Client: Which surface of the target, a DUF2442 domain-containing protein, does this nanobody cover?

The target sequence is: MLEAVPSQNVPYGADQTLFVVIDRRDKGKEIRVERYDLDTTISELVAGCFNDPIKVISFNTLEHWMKDISIDVAGEIRARCDIDGIRLPDYLSDFVESHS

The starting nanobody is: QLQLVESGGGLVQAGGSMRLSCAASGTSSVYIWGWHRQAPGKQRELVARISGDRTYYDDSVKGRFTISRDNTKNTVYLQMNSLKVEDTAVYYCAAAVRDSENPYRYKLYWGQGTQVTVSS

This is the structural model for those sequences.
Amino acid sequence: MLEAVPSQNVPYGADQTLFVVIDRRDKGKEIRVERYDLDTTISELVAGCFNDPIKVISFNTLEHWMKDISIDVAGEIRARCDIDGIRLPDYLSDFVESHS
Amino acid sequence: QLQLVESGGGLVQAGGSMRLSCAASGTSSVYIWGWHRQAPGKQRELVARISGDRTYYDDSVKGRFTISRDNTKNTVYLQMNSLKVEDTAVYYCAAAVRDSENPYRYKLYWGQGTQVTVSS
């Protein structure tokens, strides 16, 4: 459990968000891979840096909330591939289909 | 149906500058903007993309072109500096737009294209 200590000295709208990819590895083990930047997370997903991604979760440590953002991430992966004129990487097919 | 209205383009001398604009109609929320170009005899290629505050540029335009957006006008821009004859092409804007009835889906829209001609 992350404990936020908000104060009037923290800039309003300061983003202390981390992004967690739940990546399934051999034997079904789910590994949590943490990043501090959503664009980096999406770029790594497209680049094949994960084995079998099943969820992406956003945690805001300042405001103490979490949200499953897999649908938004899958949508952005599709849109980015279309804008870039590239095919969706094959290993992402299940992730994108299950979150569409 | 959303429409993309392009403006800018035309003839410019090498070394000059030009700014392209592309506005999306209505109040649609654009996920990702892109600029593509297609030179005579070549395939259409991505020039620049902007998603949120992150940008991408093709190596051939880095340092010379700048993509930017104005969310209040639902508009994307391409500032083109230090233009070269090789930049001559039809430039197309593209927009990936959230579906108004299903915000987890998107639709892809293309502009009609605008000619940019760089003379020596």

Consultant: It covers mainly one face of a helix, where nonpolar side chains lie among charged ones. The binder's Tyr31, Ile32, Ala96 and Leu108 gather around the target's Ala79 and Ile83, while binder Arg49 and Tyr106 reach target Asp84 and Asp82, respectively. Numbering is sequential along each chain, with no antibody scheme. All structures and outcomes here are computed predictions, and none comes from an experiment.

Client: What happens when the binder takes serine 28 to phenylalanine and tyrosine 106 to isoleucine?

Consultant: Predicted affinity decreases, and the mutant has no reliable placement on the target. Ser28 in CDR1 has no stable contact, but Tyr106 in CDR3 lies against target Arg78, Ala79 and Asp82, hydrogen bonding to Asp82 and the Arg78 backbone. Isoleucine cannot make those bonds, a plausible cost, though either edit could be responsible.

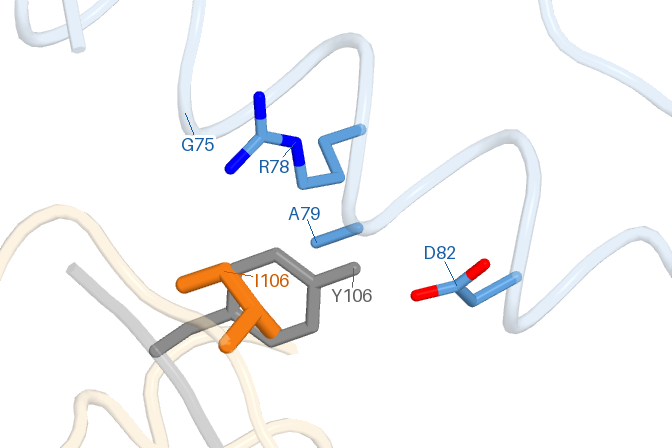
Tyrosine 106 to isoleucine, with the old side chain gray, the new one orange, and target Gly75, Arg78, Ala79 and Asp82 blue. Each close-up shows one of several predicted models, with close polar atoms joined by dashes; some don't hold up in repeat predictions, and the text doesn't count them.

Client: And arginine 49 to glutamate?

Consultant: That is computed to be unfavorable. Arg49 in CDR2 touches the target's Arg80 and Ile83 and forms a salt bridge with its Asp84. The mutant's binding mode is uncertain, but glutamate probably turns that attraction to Asp84 into repulsion.

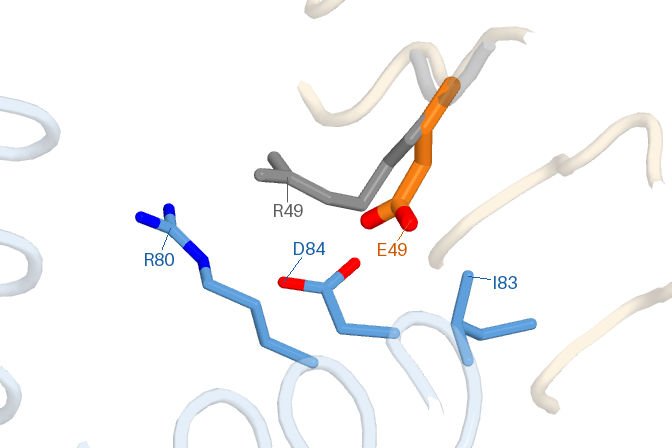
Arginine 49 to glutamate, overlaid on the earlier pose beside target Arg80, Ile83 and Asp84.

Client: What about isoleucine 32 to proline with tyrosine 104 to leucine?

Consultant: This mutant is inferior by the score, with no dependable structure. Ile32 in CDR1 rests on target Ala79, Arg80 and Ile83, and Tyr104 in CDR3 on target Ile71. Proline may distort its loop, or leucine may fit less well.

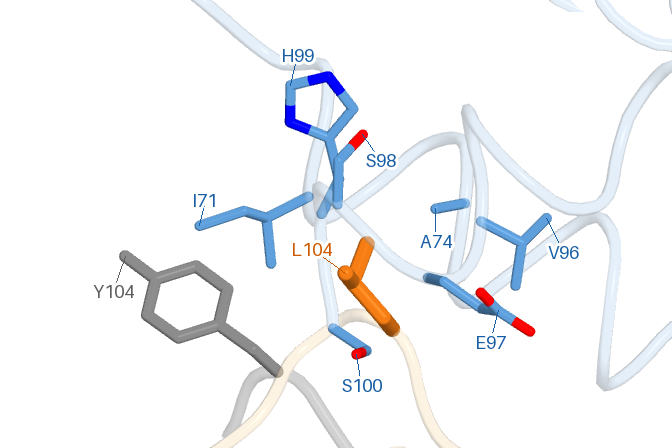
Tyrosine 104 to leucine, overlaid on the earlier pose near target Ile71 and Ala74.

Client: Suppose we combine isoleucine 32 to phenylalanine, arginine 49 to glutamate and alanine 94 to valine?

Consultant: The combination is computed to be unfavorable, and its position is unresolved. It removes the binder's positive charge at target Asp84, while enlarging Ile32 and Ala94, which only grazes target Ile83 from the base of CDR3. The charge reversal is harmful alone, so the added bulk need not be to blame.

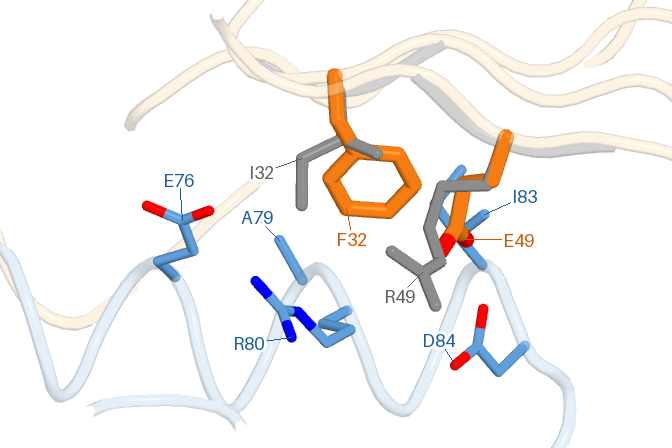
Arginine 49 to glutamate and isoleucine 32 to phenylalanine, overlaid on the earlier pose near target Ala79, Arg80, Ile83 and Asp84.

Client: How do arginine 49 to glutamine, arginine 54 to asparagine and alanine 94 to isoleucine fare?

Consultant: Predicted affinity decreases relative to the start, and no clear complex emerges. Neutral glutamine cannot keep the salt bridge to target Asp84, and asparagine may fall short of target Asp39, which Arg54 in CDR2 touches. Neither effect is separated from that of the larger residue at 94.

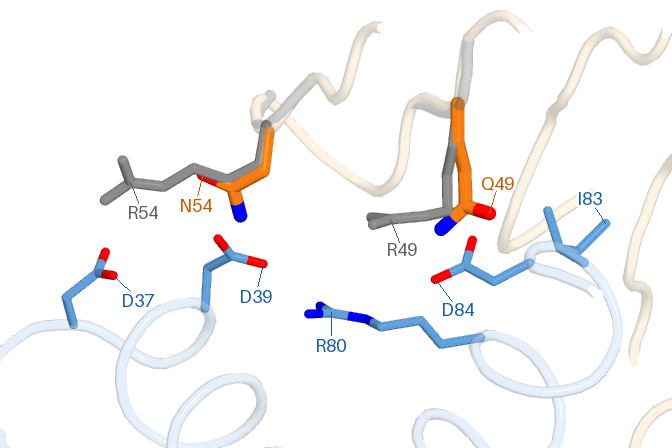
Arginine 49 to glutamine and arginine 54 to asparagine, overlaid on the earlier pose near target Asp37, Asp39 and Asp84.

Client: And alanine 94 to histidine with tyrosine 106 to asparagine?

Consultant: By the score, the pair is inferior, so the starting design remains the current lead. Without a trustworthy placement, I can only infer that asparagine covers less of target Arg78, Ala79 and Asp82 than a ring does, or that histidine crowds the space near target Ile83.

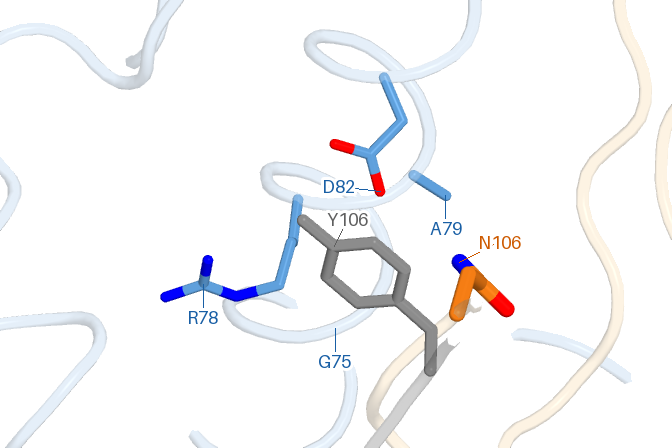
Tyrosine 106 to asparagine, beside target Gly75, Arg78, Ala79 and Asp82.

Client: What about arginine 105 to aspartate with tyrosine 106 to histidine?

Consultant: Predicted affinity increases greatly, and this mutant becomes the current lead. Arg105 in CDR3 has no lasting contact, whereas Asp105 forms a salt bridge with target Arg78. His106 keeps a ring against target Arg78, Ala79 and Asp82, and the hydrogen bond to Asp82, but gives up the bond to the Arg78 backbone. Binder Tyr104 now touches target Asp72 and gains a backbone hydrogen bond to Arg78. The new charge pair is a likely contributor, though neither edit is tested alone.

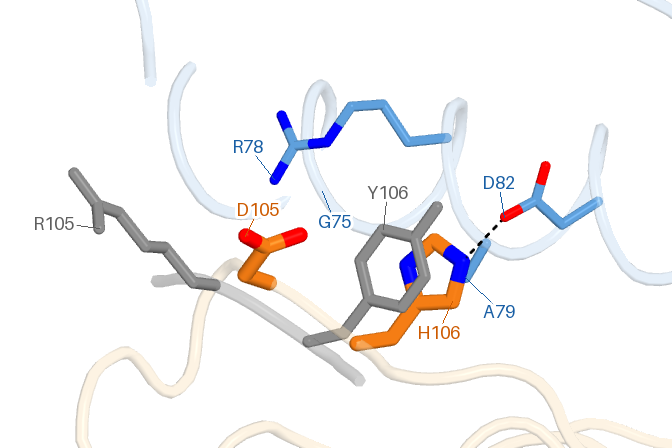
Tyrosine 106 to histidine and arginine 105 to aspartate, beside target Arg78, Ala79 and Asp82.

Client: From there, what does serine 51 to glutamate do?

Consultant: It is computed to be favorable and is carried forward. Ser51 in CDR2 hydrogen bonds to target Glu76; Glu51 instead forms a salt bridge with target Arg80, despite the nearby acids Asp39 and Glu76. Binder Tyr31 and Arg54 lose their contacts with Glu76, but Arg54 also escapes the like charge of Arg80. Better charge balance around Arg80 may outweigh the losses.

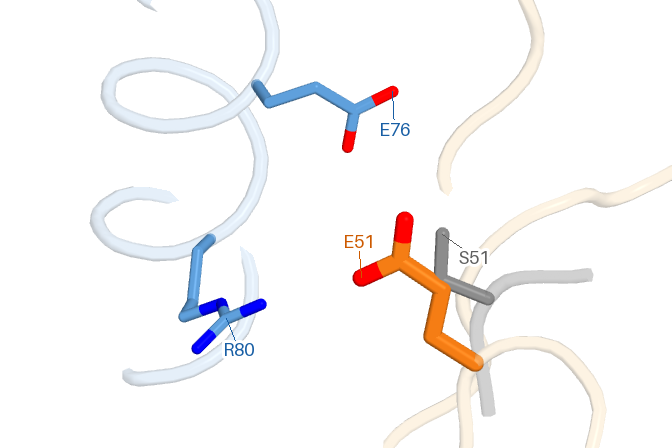
Serine 51 to glutamate, beside target Glu76 and Arg80.

Client: And arginine 49 to lysine?

Consultant: Predicted affinity is essentially unchanged, so the current lead keeps arginine. Lysine retains the contact with target Ile83 and the salt bridge to Asp84, losing both the packing and the like-charge proximity with Arg80. Positive charge seems to matter more here than exact shape.

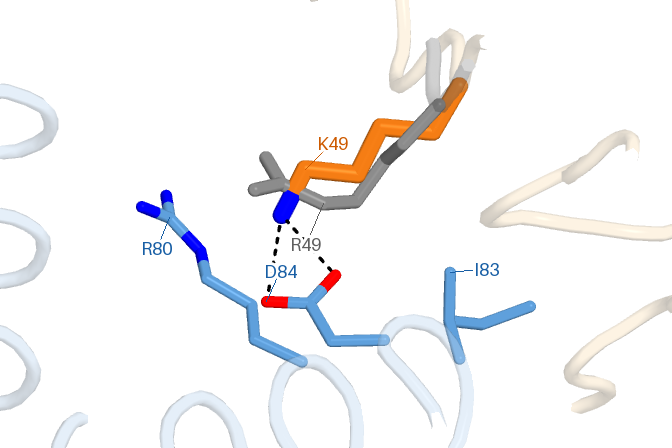
Arginine 49 to lysine, beside target Arg80, Ile83 and Asp84.

Client: What of alanine 95 to lysine, aspartate 105 to isoleucine and leucine 108 to isoleucine?

Consultant: That mutant is far inferior by the score and cannot be placed reliably. Isoleucine cannot replace the Asp105 salt bridge to target Arg78. Elsewhere in CDR3, Ala95 skims target Ile83 and Leu108 rests on Asp82 and Ile83, so added charge or altered branching there may also hurt.

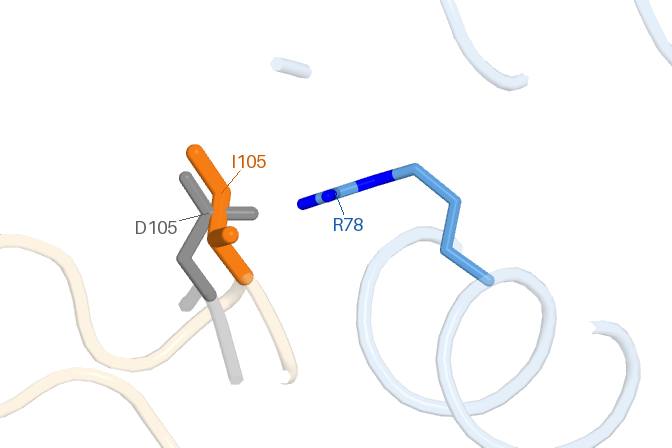
Aspartate 105 to isoleucine, overlaid on the earlier pose beside target Arg78.

Client: How about arginine 49 to lysine, arginine 54 to lysine and tyrosine 104 to tryptophan?

Consultant: The mutant is comparable by the score and is not adopted. Lys49 still pairs with target Asp84. Lys54 touches target Asp39 but lacks arginine's salt bridges to Asp37 and Asp39. Trp104 keeps target Ile71 and the backbone bond to Arg78 while losing Asp72, and binder Tyr31 gains a hydrogen bond to target Glu76. These shifts may be minor or may cancel.

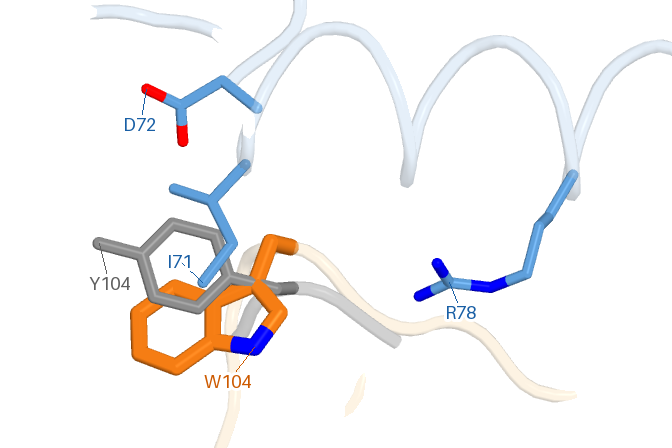
Tyrosine 104 to tryptophan, beside target Ile71, Asp72 and Arg78.

Client: And arginine 49 to glutamate with glutamate 101 to serine?

Consultant: Predicted affinity decreases sharply, leaving the binding mode uncertain. Glu101 in CDR3 has no persistent target contact, so the likelier cause is again an acid at binder position 49 facing target Asp84.

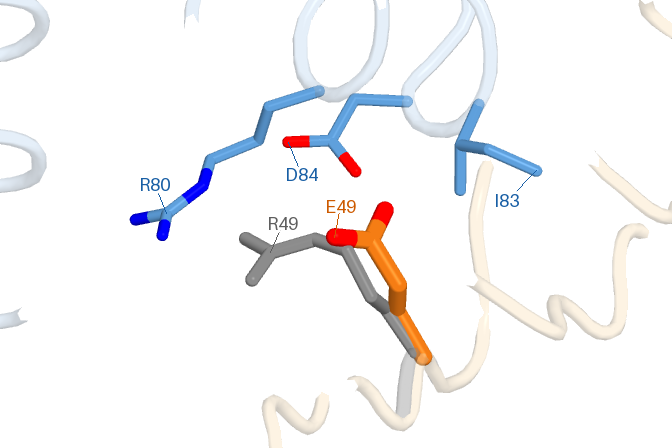
Arginine 49 to glutamate, superimposed on the earlier pose with target Arg80, Ile83 and Asp84.

Client: What follows from tyrosine 31 to phenylalanine, isoleucine 32 to methionine and tyrosine 104 to asparagine?

Consultant: This mutant is superior by the score and becomes the current lead. Phe31 stays on target Ala79, and Met32 reaches Arg80 as well as Ala79 and Ile83, which Ile32 touches in the preceding lead. Asn104 keeps target Ile71 and the backbone bond to Arg78 but loses Asp72. The salt bridges from binder Glu51 to target Arg80 and from binder Arg54 to target Asp39 disappear. Flexible methionine may fit the helix well enough to compensate, but its effect is not isolated.

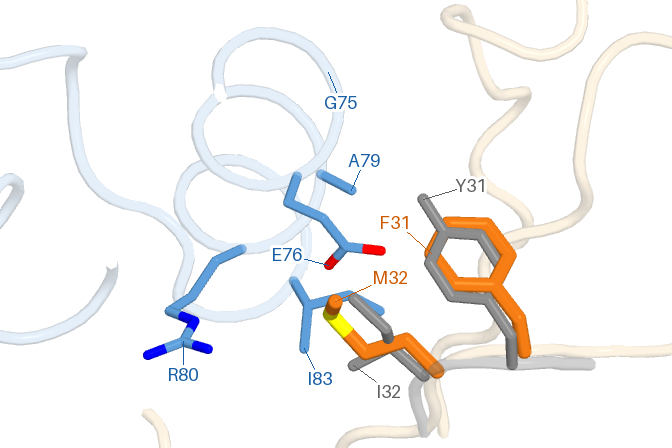
Isoleucine 32 to methionine and tyrosine 31 to phenylalanine, beside target Glu76, Ala79, Arg80 and Ile83.

Client: What about phenylalanine 31 to glutamate?

Consultant: The edit is computed to be unfavorable. The ring's contact with target Ala79 goes, and glutamate finds no stable partner. Binder His36 also leaves target Asp84, and binder Arg98 loses its salt bridge to target Glu76. An acid probably suits this nonpolar spot poorly.

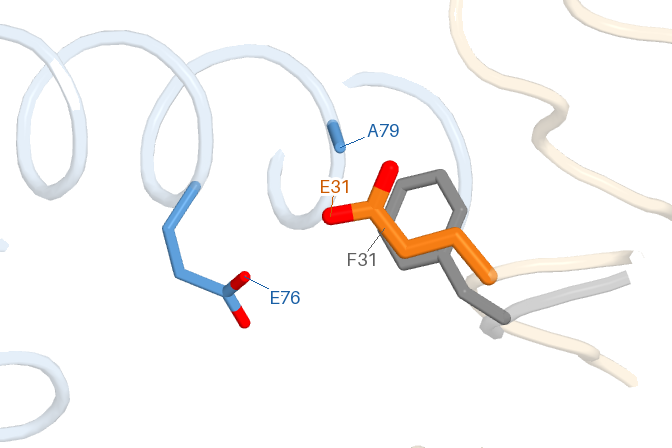
Phenylalanine 31 to glutamate, beside target Glu76 and Ala79.

Client: And glutamate 51 to isoleucine?

Consultant: Here predicted affinity decreases. Isoleucine rests against target Glu76, removing a like-charge pairing, and binder Arg54 gains salt bridges to target Asp39 and Glu76. However, binder His36 and Arg98 lose target Asp84 and Glu76, respectively. These mixed changes do not clearly explain the result.

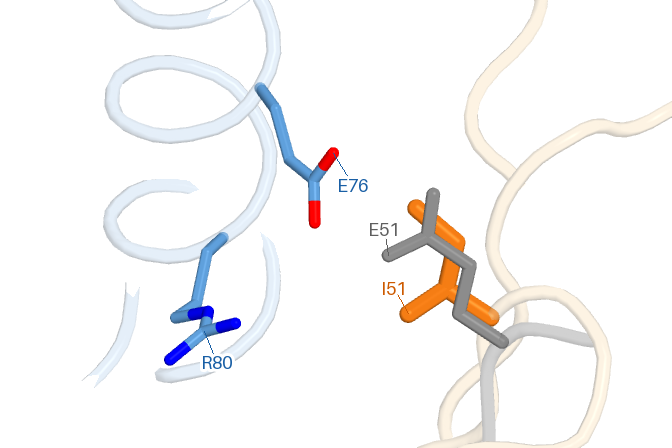
Glutamate 51 to isoleucine, beside target Glu76 and Arg80.

Client: How does alanine 94 to glycine with aspartate 105 to methionine fare?

Consultant: It is computed to be strongly unfavorable, with no convincing bound structure. Methionine has no charge to pair with target Arg78, and glycine may loosen the base of CDR3 near target Ile83. Both mutants that remove binder Asp105 fall steeply, although each carries other edits.

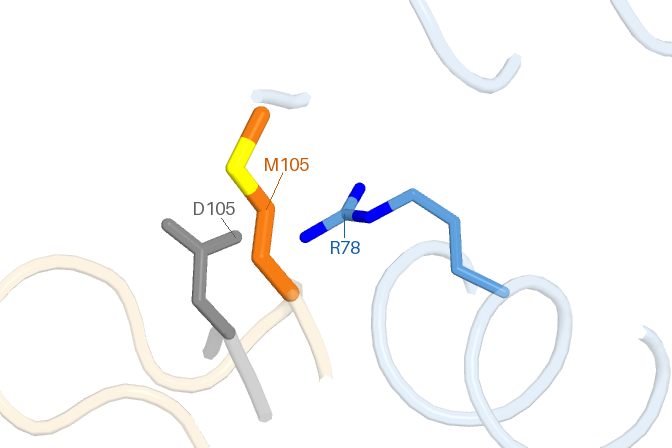
Aspartate 105 to methionine, overlaid on the earlier pose beside target Arg78.

Client: What does alanine 95 to arginine do?

Consultant: By the score, it is inferior. Arginine, like alanine, only brushes target Ile83, while binder His36 loses target Asp84 and binder Arg98 loses target Glu76. The larger side chain may disturb its surroundings without adding a useful contact.

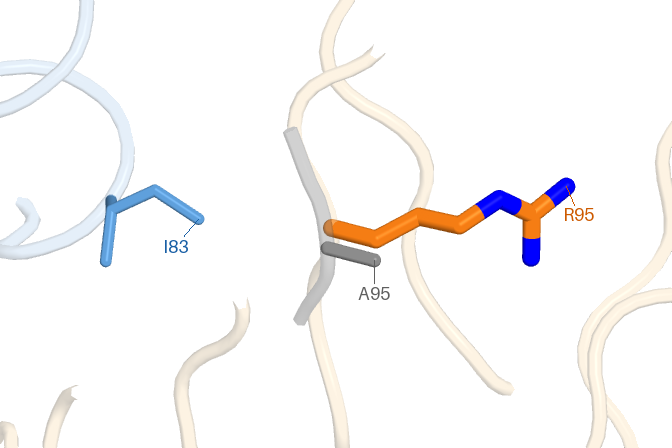
Alanine 95 to arginine, beside target Ile83.

Client: And arginine 49 to methionine with alanine 94 to tyrosine?

Consultant: Predicted affinity decreases steeply, and the mutant's placement is doubtful. Methionine offers length but no charge for target Asp84, and tyrosine may be too large for alanine's place near target Ile83. Either or both could be responsible.

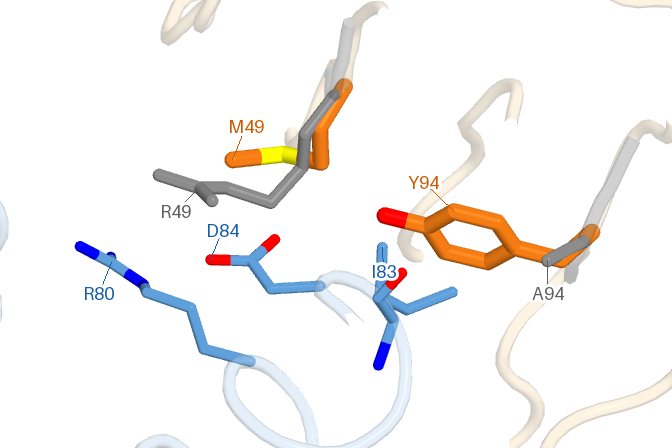
Arginine 49 to methionine and alanine 94 to tyrosine, overlaid on the earlier pose near target Arg80, Ile83 and Asp84.

Client: What about asparagine 104 to tyrosine?

Consultant: It is computed to be about neutral, so asparagine stays. Tyrosine regains target Asp72, and both residues touch Ile71 and make the backbone bond to Arg78. This reversal suggests that the gain accompanying Asn104 comes from the edits at binder positions 31 and 32, singly or together.

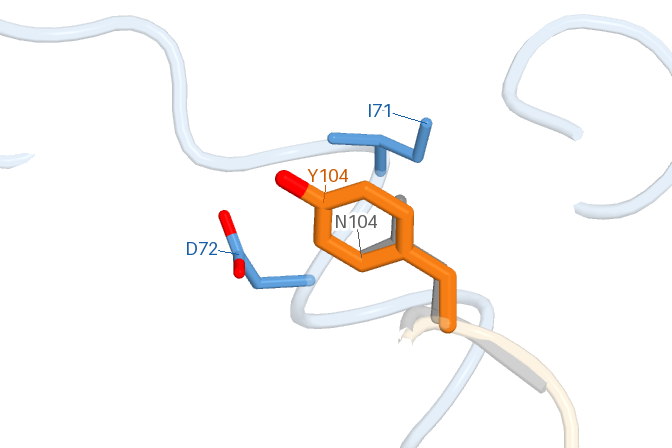
Asparagine 104 to tyrosine, beside target Ile71 and Asp72.

Client: Which design is best overall?

Consultant: The current lead, carrying Phe31, Met32, Glu51, Asn104, Asp105 and His106. It is far superior to the start by the score, and its interface is predicted with confidence.

Its sequence is: QLQLVESGGGLVQAGGSMRLSCAASGTSSVFMWGWHRQAPGKQRELVARIEGDRTYYDDSVKGRFTISRDNTKNTVYLQMNSLKVEDTAVYYCAAAVRDSENPNDHKLYWGQGTQVTVSS

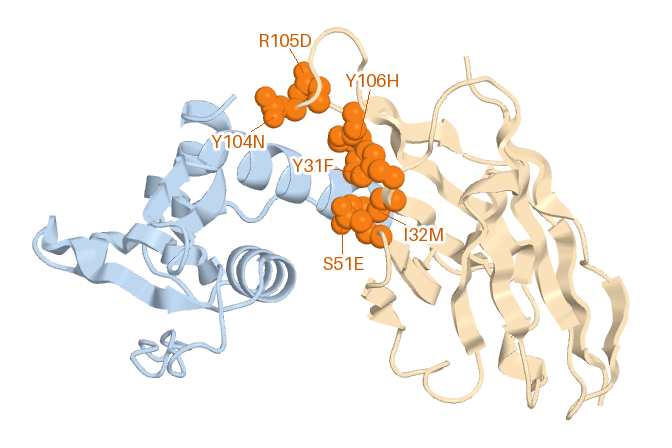
The whole final complex, with the target pale blue, the binder pale orange, and side chains that differ from the start as orange spheres.

Client: So what does this target want from a binder?

Consultant: The predictions favor nonpolar cover over the target's Ala79 and Ile83, supplied by binder Phe31, Met32, Ala96 and Leu108, with complementary charges around it. They favor arginine or lysine at binder position 49 for target Asp84 and, judging from combined edits, aspartate at 105 for target Arg78 beside a hydrogen-bonding ring at 106 for target Asp82. The binder's framework His36 and Leu46 also meet Asp84, while its Arg54 and Arg98 pair with target Asp37 and Glu76.

Binder position 104 tolerates asparagine, tyrosine and apparently tryptophan, perhaps because its hydrogen bond uses the backbone. Glutamate is preferred at 51, for less certain reasons. The predictions argue against an acid at 31 or 49 and arginine at 95. More tentatively, since those edits come in groups, they discourage neutral residues at 49 or 105, proline at 32, losing the ring at 106, and replacing the small alanine at 94.